The target is a WYL domain-containing protein from Enterobacteriaceae, and the chain shown may be only one domain of it.

Target: MHDYLDTEDDAWFSLTKMEVTVEVLPAIARYFERRNIFPQQKIIEKAKDGTLTLTTKVAHREQLFSTLRFWLPNVRIISPTAEAKIFLTQLEQCMHLLTQENNAIADNVSQGNA
Starting binder, a 79-residue minibinder: SRKVRKLKRRLEAAISNGNYPEGLRINQEAIDVIVRIDDGDDDDDDDDDDDDDDDDEEEIEALMAAAQRFPEALLAAAS

This is the structural model for those sequences.
Amino acid sequence: MHDYLDTEDDAWFSLTKMEVTVEVLPAIARYFERRNIFPQQKIIEKAKDGTLTLTTKVAHREQLFSTLRFWLPNVRIISPTAEAKIFLTQLEQCMHLLTQENNAIADNVSQGNA
Amino acid sequence: SRKVRKLKRRLEAAISNGNYPEGLRINQEAIDVIVRIDDGDDDDDDDDDDDDDDDDEEEIEALMAAAQRFPEALLAAAS
């Protein structure tokens, strides 16, 4: 019976979930204080200027990364550094699509829709 | 509010048309609007936000759902 509850089984569950530390800038900080936006969100520090440091635990990085992209530029990954680099690489791929505008895109978004 | 509904429609159109530069601008504006409305201090204070009183929660949730779809569509297109 105690064999099924081996601590190593619990360690395996912990290893399948990755803890990521995220910085949230003051502009959106109160939104995060009111809600759990990231999976298993824990706010572990609030700086004097309102910047939050929080942790999240995810089984699949794609859950976290999709949410991070939604909140850009007011969020960033502090650790693990490997995850921050992966996220940046995906943003780099997206940046090419974001910079391949039609010459009139800014006109359509800001003025032409009025 | 009318602004929230308009942002949602524009964002959904940008996603459908694959207009990612415009979608990014709308998405960032959507986030700014969502956060300001949630804070309740975005110049439309309690007494003066009659438009927001009518439809803010449902329309905000709809705008958020569209804004959450945008980065997924963008990433899929970039891959």
């Amino acid at each position: 019976m105690h064999d099924y509850l081996d601590t190593e089984d619990d360690a395996w569950f912990s290893l399948t979930k990755m803890e990521v530390t995220v910085e949230v800038l003051p502009a959106i900080a109160r939104y995060f204080e009111r809600r759990n936006i990231f999976p298993q969100q824990k706010i572990i520090e609030k700086a004097k200027d309102g910047t939050l440091t929080l942790t999240t635990k995810v089984a699949h990085r794609e859950q976290l990364f999709s949410t991070l992209r939604f909140w850009l530029p007011n969020v960033r990954i502090i650790s693990p550094t490997a995850e921050a680099k992966i996220f940046l690489t995906q943003l780099e791929q997206c940046m090419h699509l974001l910079t391949q505008e039609n010459n009139a895109i800014a006109d359509n978004v800001s003025q032409g829709n009025a | 509010s009318r602004k929230v509904r308009k942002l949602k429609r524009r964002l959904e159109a940008a996603i459908s048309n694959g207009n990612y530069p415009e979608g990014l601008r709308i998405n960032q504006e959507a986030i700014d609007v969502i956060v300001r409305i949630d804070d309740g201090d975005d110049d439309d204070d309690d007494d003066d936000d009659d438009d927001d009183d009518d439809d803010d929660e449902e329309e905000i949730e709809a705008l958020m759902a569209a804004a959450q779809r945008f980065p997924e569509a963008l990433l899929a297109a970039a891959s």

Everything said here about structure and binding is computed, and none of it has been measured.

The first round makes four edits to the binder: R10->S, P21->A, L24->F and I26->H. P21 and L24 sit on helix 2, where both pack against the target's L98 and P21 also reaches the target's E101. R10, on helix 1, and I26, on helix 2, have no steady contact with the target. The four-edit variant is predicted to keep about the same affinity as the working design, which stays as it is. A21 now makes a hydrogen bond from its own backbone to the target's E101, and F24 still packs on L98. The binder's M64 loses its contact with the target's F70. Phenylalanine is apolar like leucine, which may be why L98 accepts it, but four edits together cannot show what each one does.

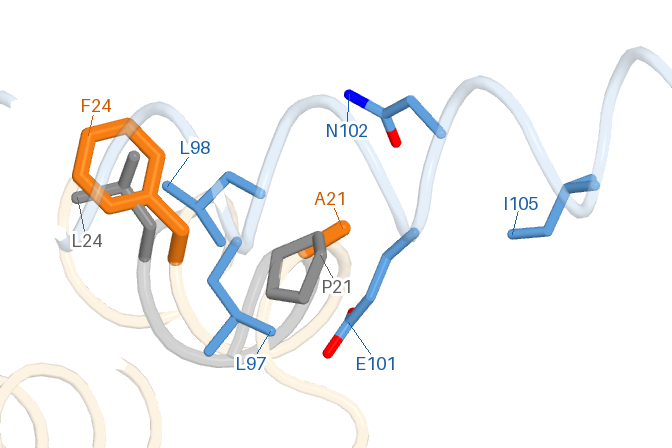
Binder edits P21->A and L24->F near the target's L98 and E101, with the old side chains in gray, the new ones in orange and the target's residues in blue. These views use one predicted model apiece and draw its polar contacts as dashes; the text goes by what most predictions agree on, which may be fewer bonds.

The next edit is F70->Y, on the binder's helix 3. The binder's own F70, not to be confused with the target's F70, has no steady contact with the target. This edit seems, in the prediction, to hurt binding badly, so the working design is unchanged. Y70 only grazes the target's L98. Elsewhere the binder's N27 and Q28 gain hydrogen bonds to the backbone of the target's F70 and L72, while P21 lets go of E101. Tyrosine adds a polar hydroxyl to an apolar ring, which may suit this spot poorly, though the contacts alone don't explain so large a drop.

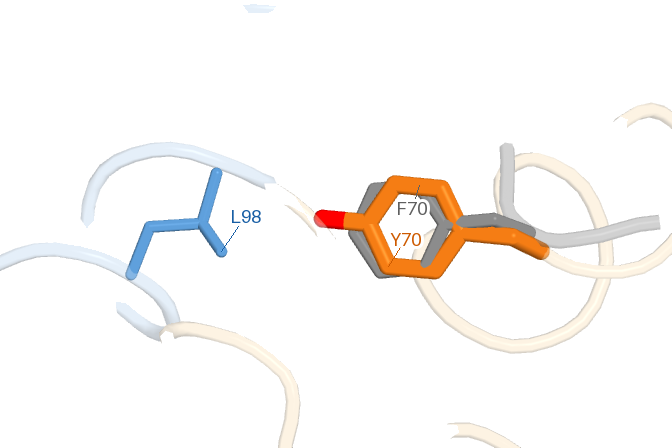
Binder edit F70->Y beside the target's L98.

Round three combines R10->E, D38->E, F70->K and A78->G. D38, on helix 2, is well connected: it packs on the target's Y31, forms salt bridges with R34 and R35, and makes a backbone hydrogen bond to R34. A78, near the end of helix 3, packs on the target's Q93 and C94. R10 and the binder's F70 have no steady target contact. Against the working design, this variant is predicted to lose heavily on affinity, and it is set aside. The model finds no reliable placement for it, so there are no new contacts to read. Swapping an aromatic ring for a charged lysine at position 70 is a plausible contributor, but the bundle doesn't isolate it.

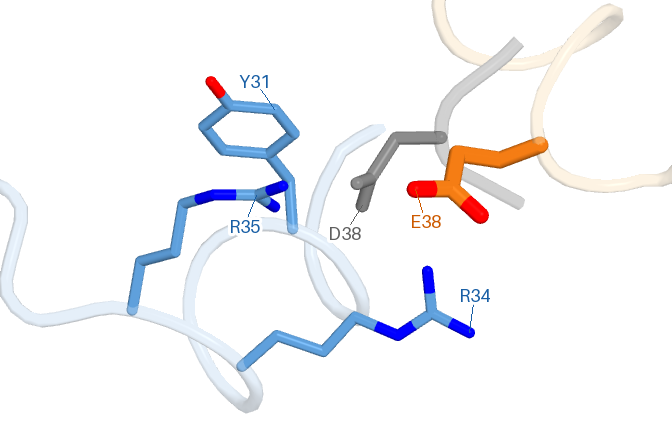
Binder edit D38->E, laid onto the earlier design's pose, near the target's Y31, R34 and R35.

Now a single edit, A67->G, on helix 3. A67 packs its small methyl group on the target's F70. Relative to the working design, predicted binding deteriorates sharply, and A67 stays. G67 hardly meets the target's F70. N27 and A30 of the binder now pack on that ring, and Q28 bonds to the backbone of L72, but P21 loses E101 and A78 loses C94. The likely reason is that glycine has no side chain to offer the phenylalanine.

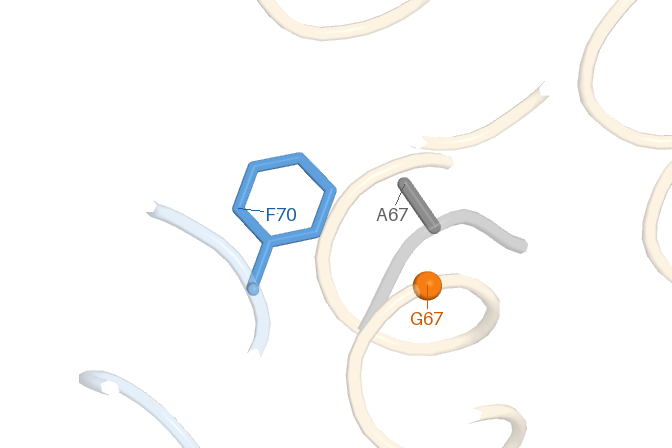
Binder edit A67->G beside the target's F70.

The following round makes R10->S, L24->I, M64->I and A78->T together. L24 packs on the target's L98, M64 on the target's F70, and A78 on Q93 and C94; R10 has no steady contact. The variant is predicted to lose much of its affinity for the target, so none of the edits is kept. I24 and I64 hold the contacts of the residues they replace, while T78 keeps Q93 but trades C94 for L97. N27 and Q28 again pick up hydrogen bonds to the target's backbone. Threonine's hydroxyl may be unwelcome at position 78, although the other three edits could share the blame.

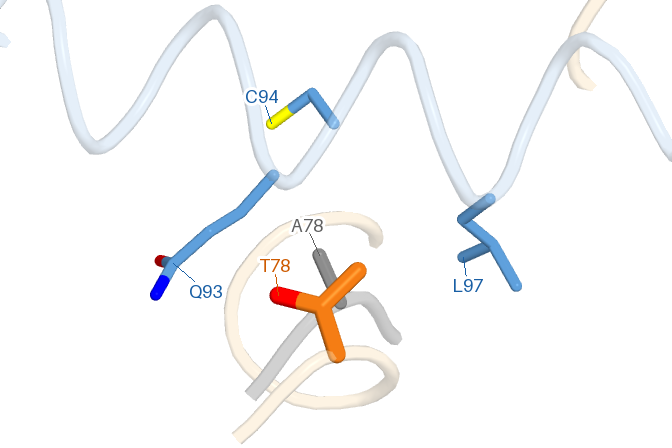
Binder edit A78->T near the target's Q93, C94 and L97.

A78->S comes next, alone. In the working design A78 packs on the target's Q93 and C94. This edit seems, by prediction, to hurt binding a great deal, and alanine is retained. S78 packs on L97 instead, giving up both earlier partners. Other parts of the binder gain contacts: N27 and Q28 bond to the target's backbone, and I34 packs on the target's F70. Those gains evidently don't compensate in the prediction. A polar hydroxyl in place of a plain methyl is the likeliest cause, since nothing else in the sequence changes.

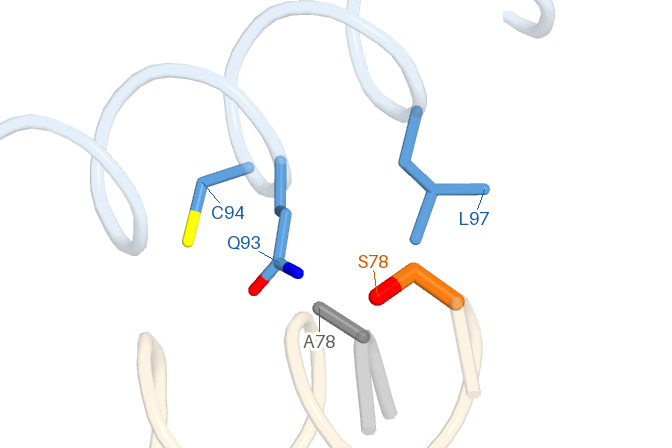
Binder edit A78->S near the target's Q93, C94 and L97.

Another bundle follows: K6->R, R10->Y, M64->L and A78->V. K6 and R10, both on helix 1, have no steady target contact; M64 packs on the target's F70, and A78 on Q93 and C94. Against the working design, this variant is predicted to lose by a wide margin, and the working design stands. The model can't place the variant dependably, so its contacts can't be read. Valine is bulkier than alanine and may crowd position 78, but the result doesn't separate that from the other edits.

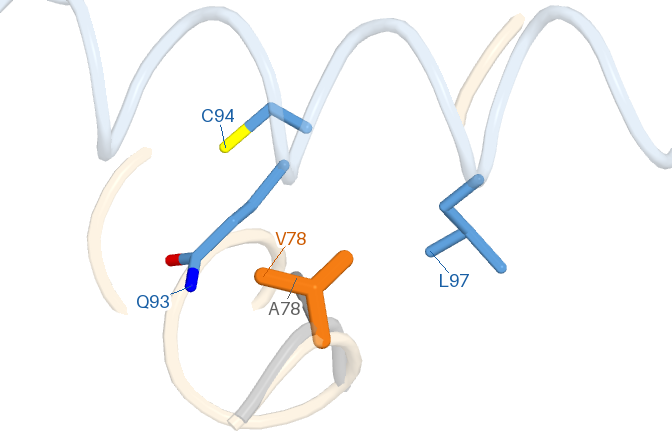
Binder edit A78->V near the target's Q93, C94 and L97.

This round alters E22->R, V35->S, D38->W and A78->M. V35, on helix 2, packs on the target's I28, Y31 and W71; D38 holds the target's arginines R34 and R35 and touches Y31; A78 packs on Q93 and C94. E22 has no steady contact. Relative to the working design, predicted binding deteriorates severely, and no edit is carried forward. Again there is no trustworthy placement to inspect. Tryptophan at 38 removes the negative charge that faces two arginines, a reasonable suspect among four.

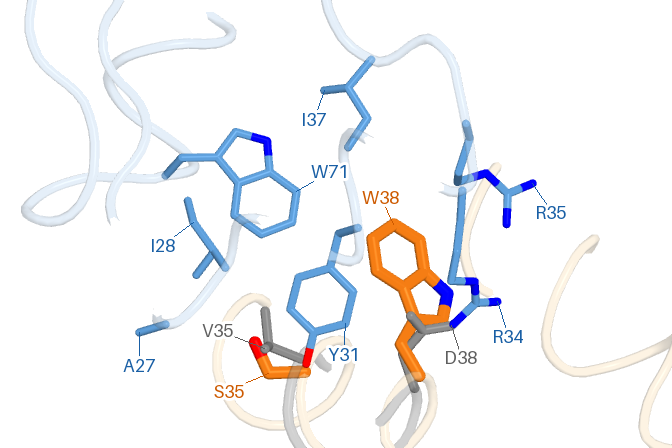
Binder edits V35->S and D38->W near the target's I28, Y31, R34, R35 and W71.

R25->Y is a lone edit on helix 2, at a residue with no steady target contact. The variant is predicted to lose a great deal of affinity for the target, and R25 remains. The model no longer settles on a position for the complex. The contacts don't explain this, because the original arginine makes none that last. The useful point is that a position with no visible role can still matter to the prediction.

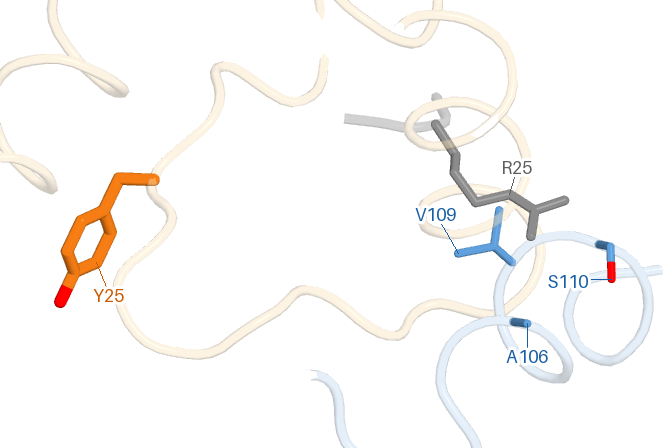
Binder edit R25->Y, laid onto the earlier design's pose, near the target's A106, V109 and S110.

R10->Q is also made alone. R10, on helix 1, has no steady contact with the target. This edit seems, in the prediction, to help binding, so Q10 joins the working design. Q10 has no steady target contact either, and the only listed change is that P21 no longer packs on E101. The contacts therefore offer no explanation for the gain.

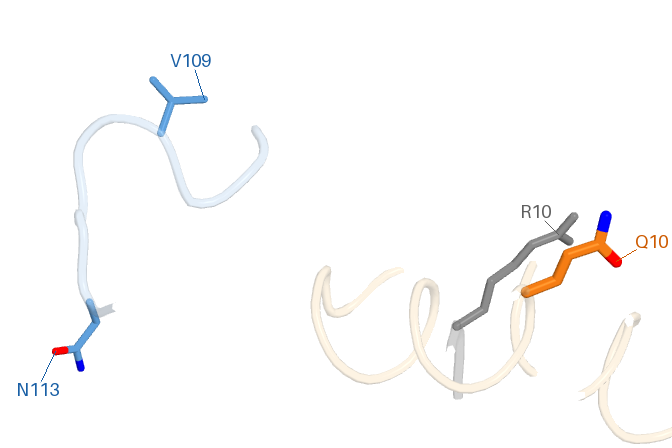
Binder edit R10->Q near the target's V109 and N113.

With Q10 in place, the next round makes S16->A, Q28->P, D38->P and D39->E. D38 packs on the target's Y31, with salt bridges to R34 and R35 and a backbone hydrogen bond to R34. D39 packs on R30 and pairs with R30 and R34. Q28 just brushes the target's P73, and S16 touches nothing steadily. Against the working design, the variant is predicted to lose very clearly on affinity, and it is dropped. No dependable placement emerges. Proline is a poor fit inside a helix, and this bundle puts two into helix 2, which probably disturbs it.

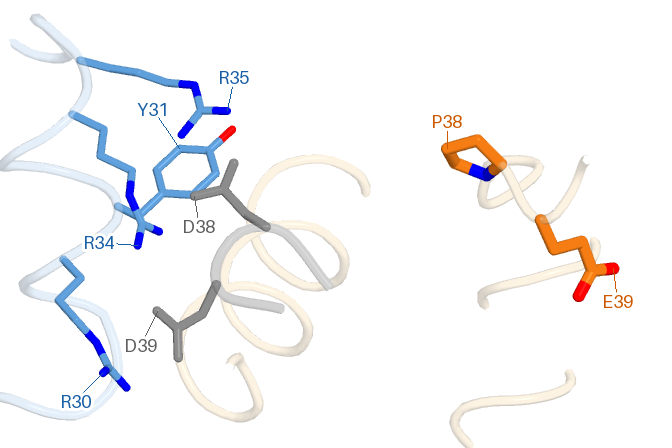
Binder edits D38->P and D39->E, laid onto the earlier design's pose, near the target's R30, Y31, R34 and R35.

Round twelve edits Q28->E, I31->V, M64->W and L74->N. I31 packs on the target's F70 and W71, M64 on the target's F70, and L74 on C94 and L98, while Q28 has only a slight contact with P73. Relative to the working design, predicted binding falls steeply, and the edits are discarded. The model offers no firm placement. Asparagine puts a polar group where L74 meets leucine and cysteine, which may contribute, but the four effects can't be separated.

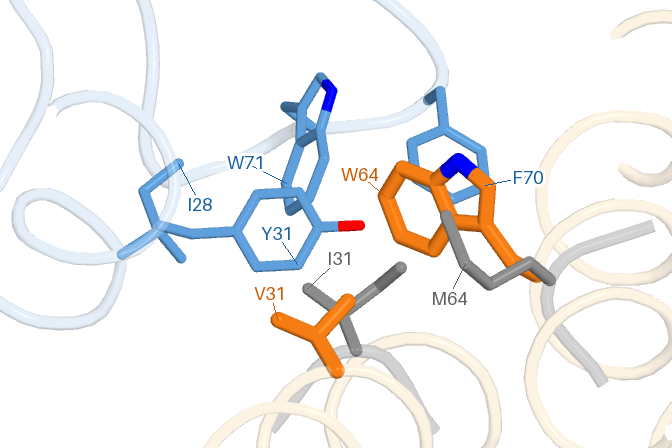
Binder edits I31->V and M64->W, laid onto the earlier design's pose, near the target's I28, Y31, F70 and W71.

D39->N tests one acidic residue by itself. D39 packs on the target's R30 and forms salt bridges with R30 and R34. The variant is predicted to keep roughly the affinity of the working design, which is left as it is. N39 only skims R30 and R34, and P21 regains its contact with E101. Asparagine has no charge, so the salt bridges go; that the prediction hardly moves suggests they add little here, perhaps because D38 still faces R34 and R35.

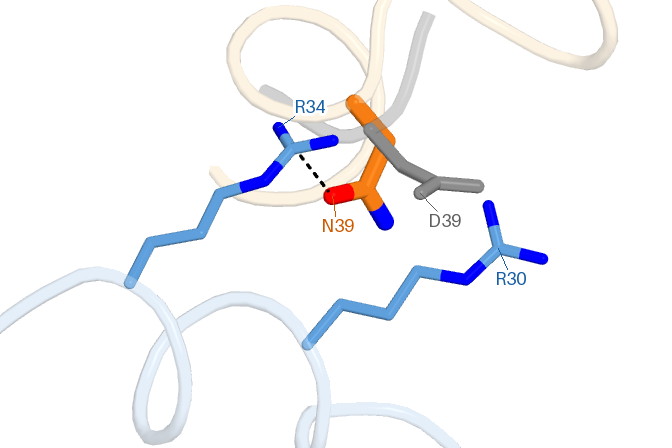
Binder edit D39->N near the target's R30 and R34.

The next four edits are V35->F, D38->F, M64->K and L74->V. V35 packs on the target's I28 and W71, D38 engages Y31, R34 and R35, M64 packs on the target's F70, and L74 on C94 and L98. Together these edits seem, by prediction, to hurt binding badly, and the working design holds. F35 packs on Y31 and W71, and V74 keeps its partners and adds L97. F38, however, scarcely meets R35, and K64 scarcely meets the target's F70. The likely cost is the loss of D38's charge beside the arginines, though lysine at 64 may matter as much.

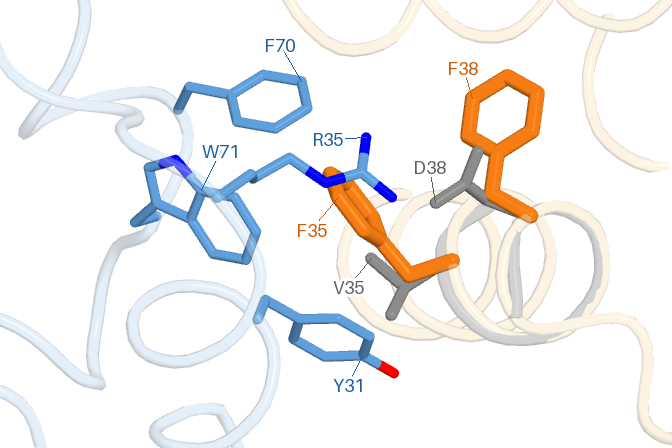
Binder edits V35->F and D38->F, with the old binder laid onto the new pose, near the target's Y31, R35, F70 and W71.

P21->R changes a helix 2 residue that packs on the target's L98. Against the working design, this variant is predicted to lose decisively, and proline stays. R21 does gain contacts: its side chain hydrogen-bonds to the backbone of L98, and it packs on L98 and N102. Meanwhile Y20 loses L97, Q68 loses the target's F70, and E72 loses its salt bridge with R69. A long, charged side chain against a leucine may displace its neighbors.

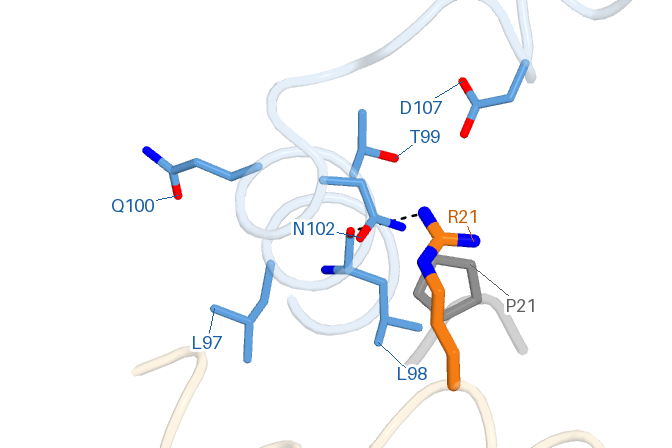
Binder edit P21->R near the target's L98 and N102.

This round groups Y20->F, E58->A, P71->W and S79->Q. Y20, on helix 2, packs on the target's L97, and P71, on helix 3, packs on R69. E58 and S79 have no steady target contact. Relative to the working design, predicted binding improves, and all four edits are carried forward. F20 packs on L98, and W71 of the binder packs on both R69 and L91. N27 and Q28 gain hydrogen bonds to the backbone of the target's F70 and L72, while Q68, E72 and L74 each lose a contact. Tryptophan's broad aromatic surface is a likely source of the gain, but no variant isolates it.

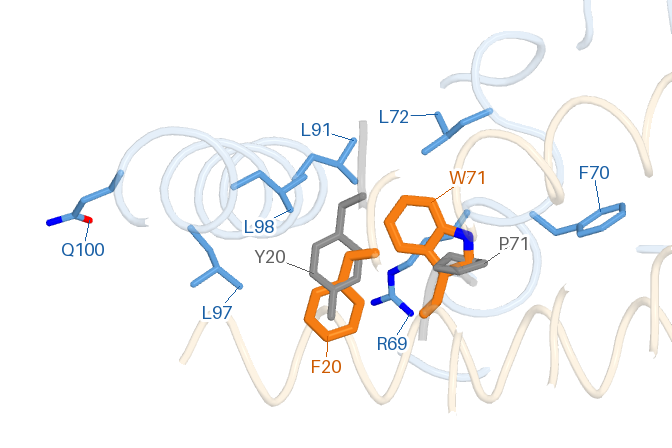
Binder edits Y20->F and P71->W near the target's R69, L91, L97 and L98.

V35->I is a small change on helix 2, where V35 packs on the target's I28. The variant is predicted to keep about the same affinity as the working design, and valine is retained. I35 still packs on I28 and also reaches Y31. Both side chains are apolar and similar in size, which fits the small effect.

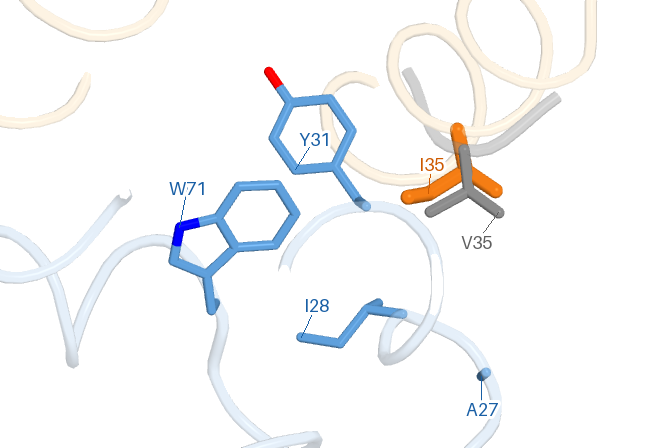
Binder edit V35->I near the target's I28 and Y31.

In the next round the edits are Q28->M, Q68->T, A77->W and A78->L. Q28 hydrogen-bonds through its side chain to the backbone of the target's L72, Q68 packs on S66, A77 lightly touches L97, and A78 packs on Q93, C94 and L97. Together these edits seem, in the prediction, to hurt binding severely, and none is adopted. M28 manages only slight contact with L72 and P73, T68 loses its steady contact, and L75 loses C94. W77 packs on L97 and E101, L78 keeps all of A78's partners, and L74 regains L98. Methionine can't replace glutamine's hydrogen bond, one plausible cost among several.

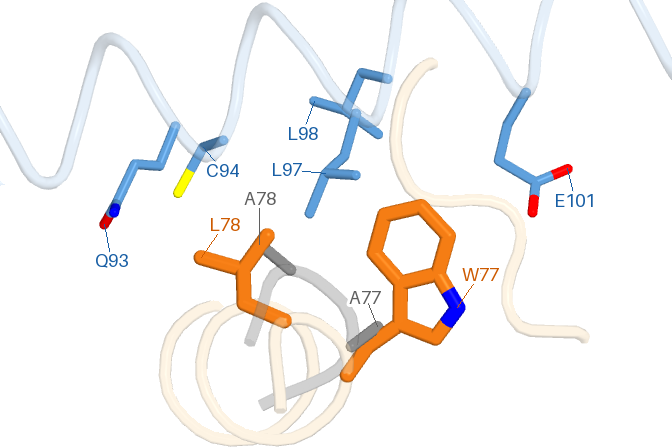
Binder edits A77->W and A78->L near the target's Q93, C94, L97 and E101.

The best design is the working design as it now stands: the starting binder with R10->Q, Y20->F, E58->A, P71->W and S79->Q. It is predicted to bind far better than the start.

Final binder: SRKVRKLKRQLEAAISNGNFPEGLRINQEAIDVIVRIDDGDDDDDDDDDDDDDDDDEAEIEALMAAAQRFWEALLAAAQ

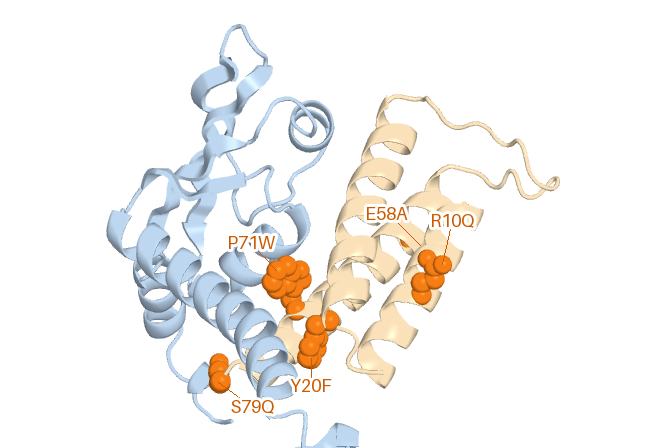
The whole final complex, with the target in pale blue, the binder in pale orange and the side chains that differ from the start as orange spheres.

The predictions favor a binder that lays two helices across a mostly apolar surface edged with arginines. On helix 2, I31, I34 and V35 meet the target's I28, Y31, F70 and W71, and they call for apolar side chains; at 35, valine and isoleucine are predicted to do equally well. On helix 3, M64 and A67 cover the target's F70. A67 needs at least its methyl group, since glycine alone costs a great deal. Every replacement of M64 fails, but always in company, so methionine is the cautious choice.

Further along helix 3, L74, L75 and A78 face C94 and its neighbors. Alanine is the safest residue at 78: serine fails by itself, and every other substitution there fails within a bundle. At 71, a tryptophan over R69 and L91 belongs to a bundle that improves the prediction, so it is worth keeping, with its own share unknown. The same holds for F20 on L98. Position 21 should stay small and uncharged, because arginine is costly there.

Toward the arginines, keep D38. All its replacements fail, though never alone. D39 is more forgiving, since asparagine is predicted to do about as well. Q28 is best left as glutamine, again on evidence from bundles only.

Two cautions remain. Positions without steady target contacts are not free to change: R25->Y and the binder's F70->Y are each predicted to be very harmful, while R10->Q helps for reasons the contacts don't show. And extra contacts are not a reliable guide, because the hydrogen bonds from N27 and Q28 to the target's backbone appear in variants that lose badly as well as in the best design.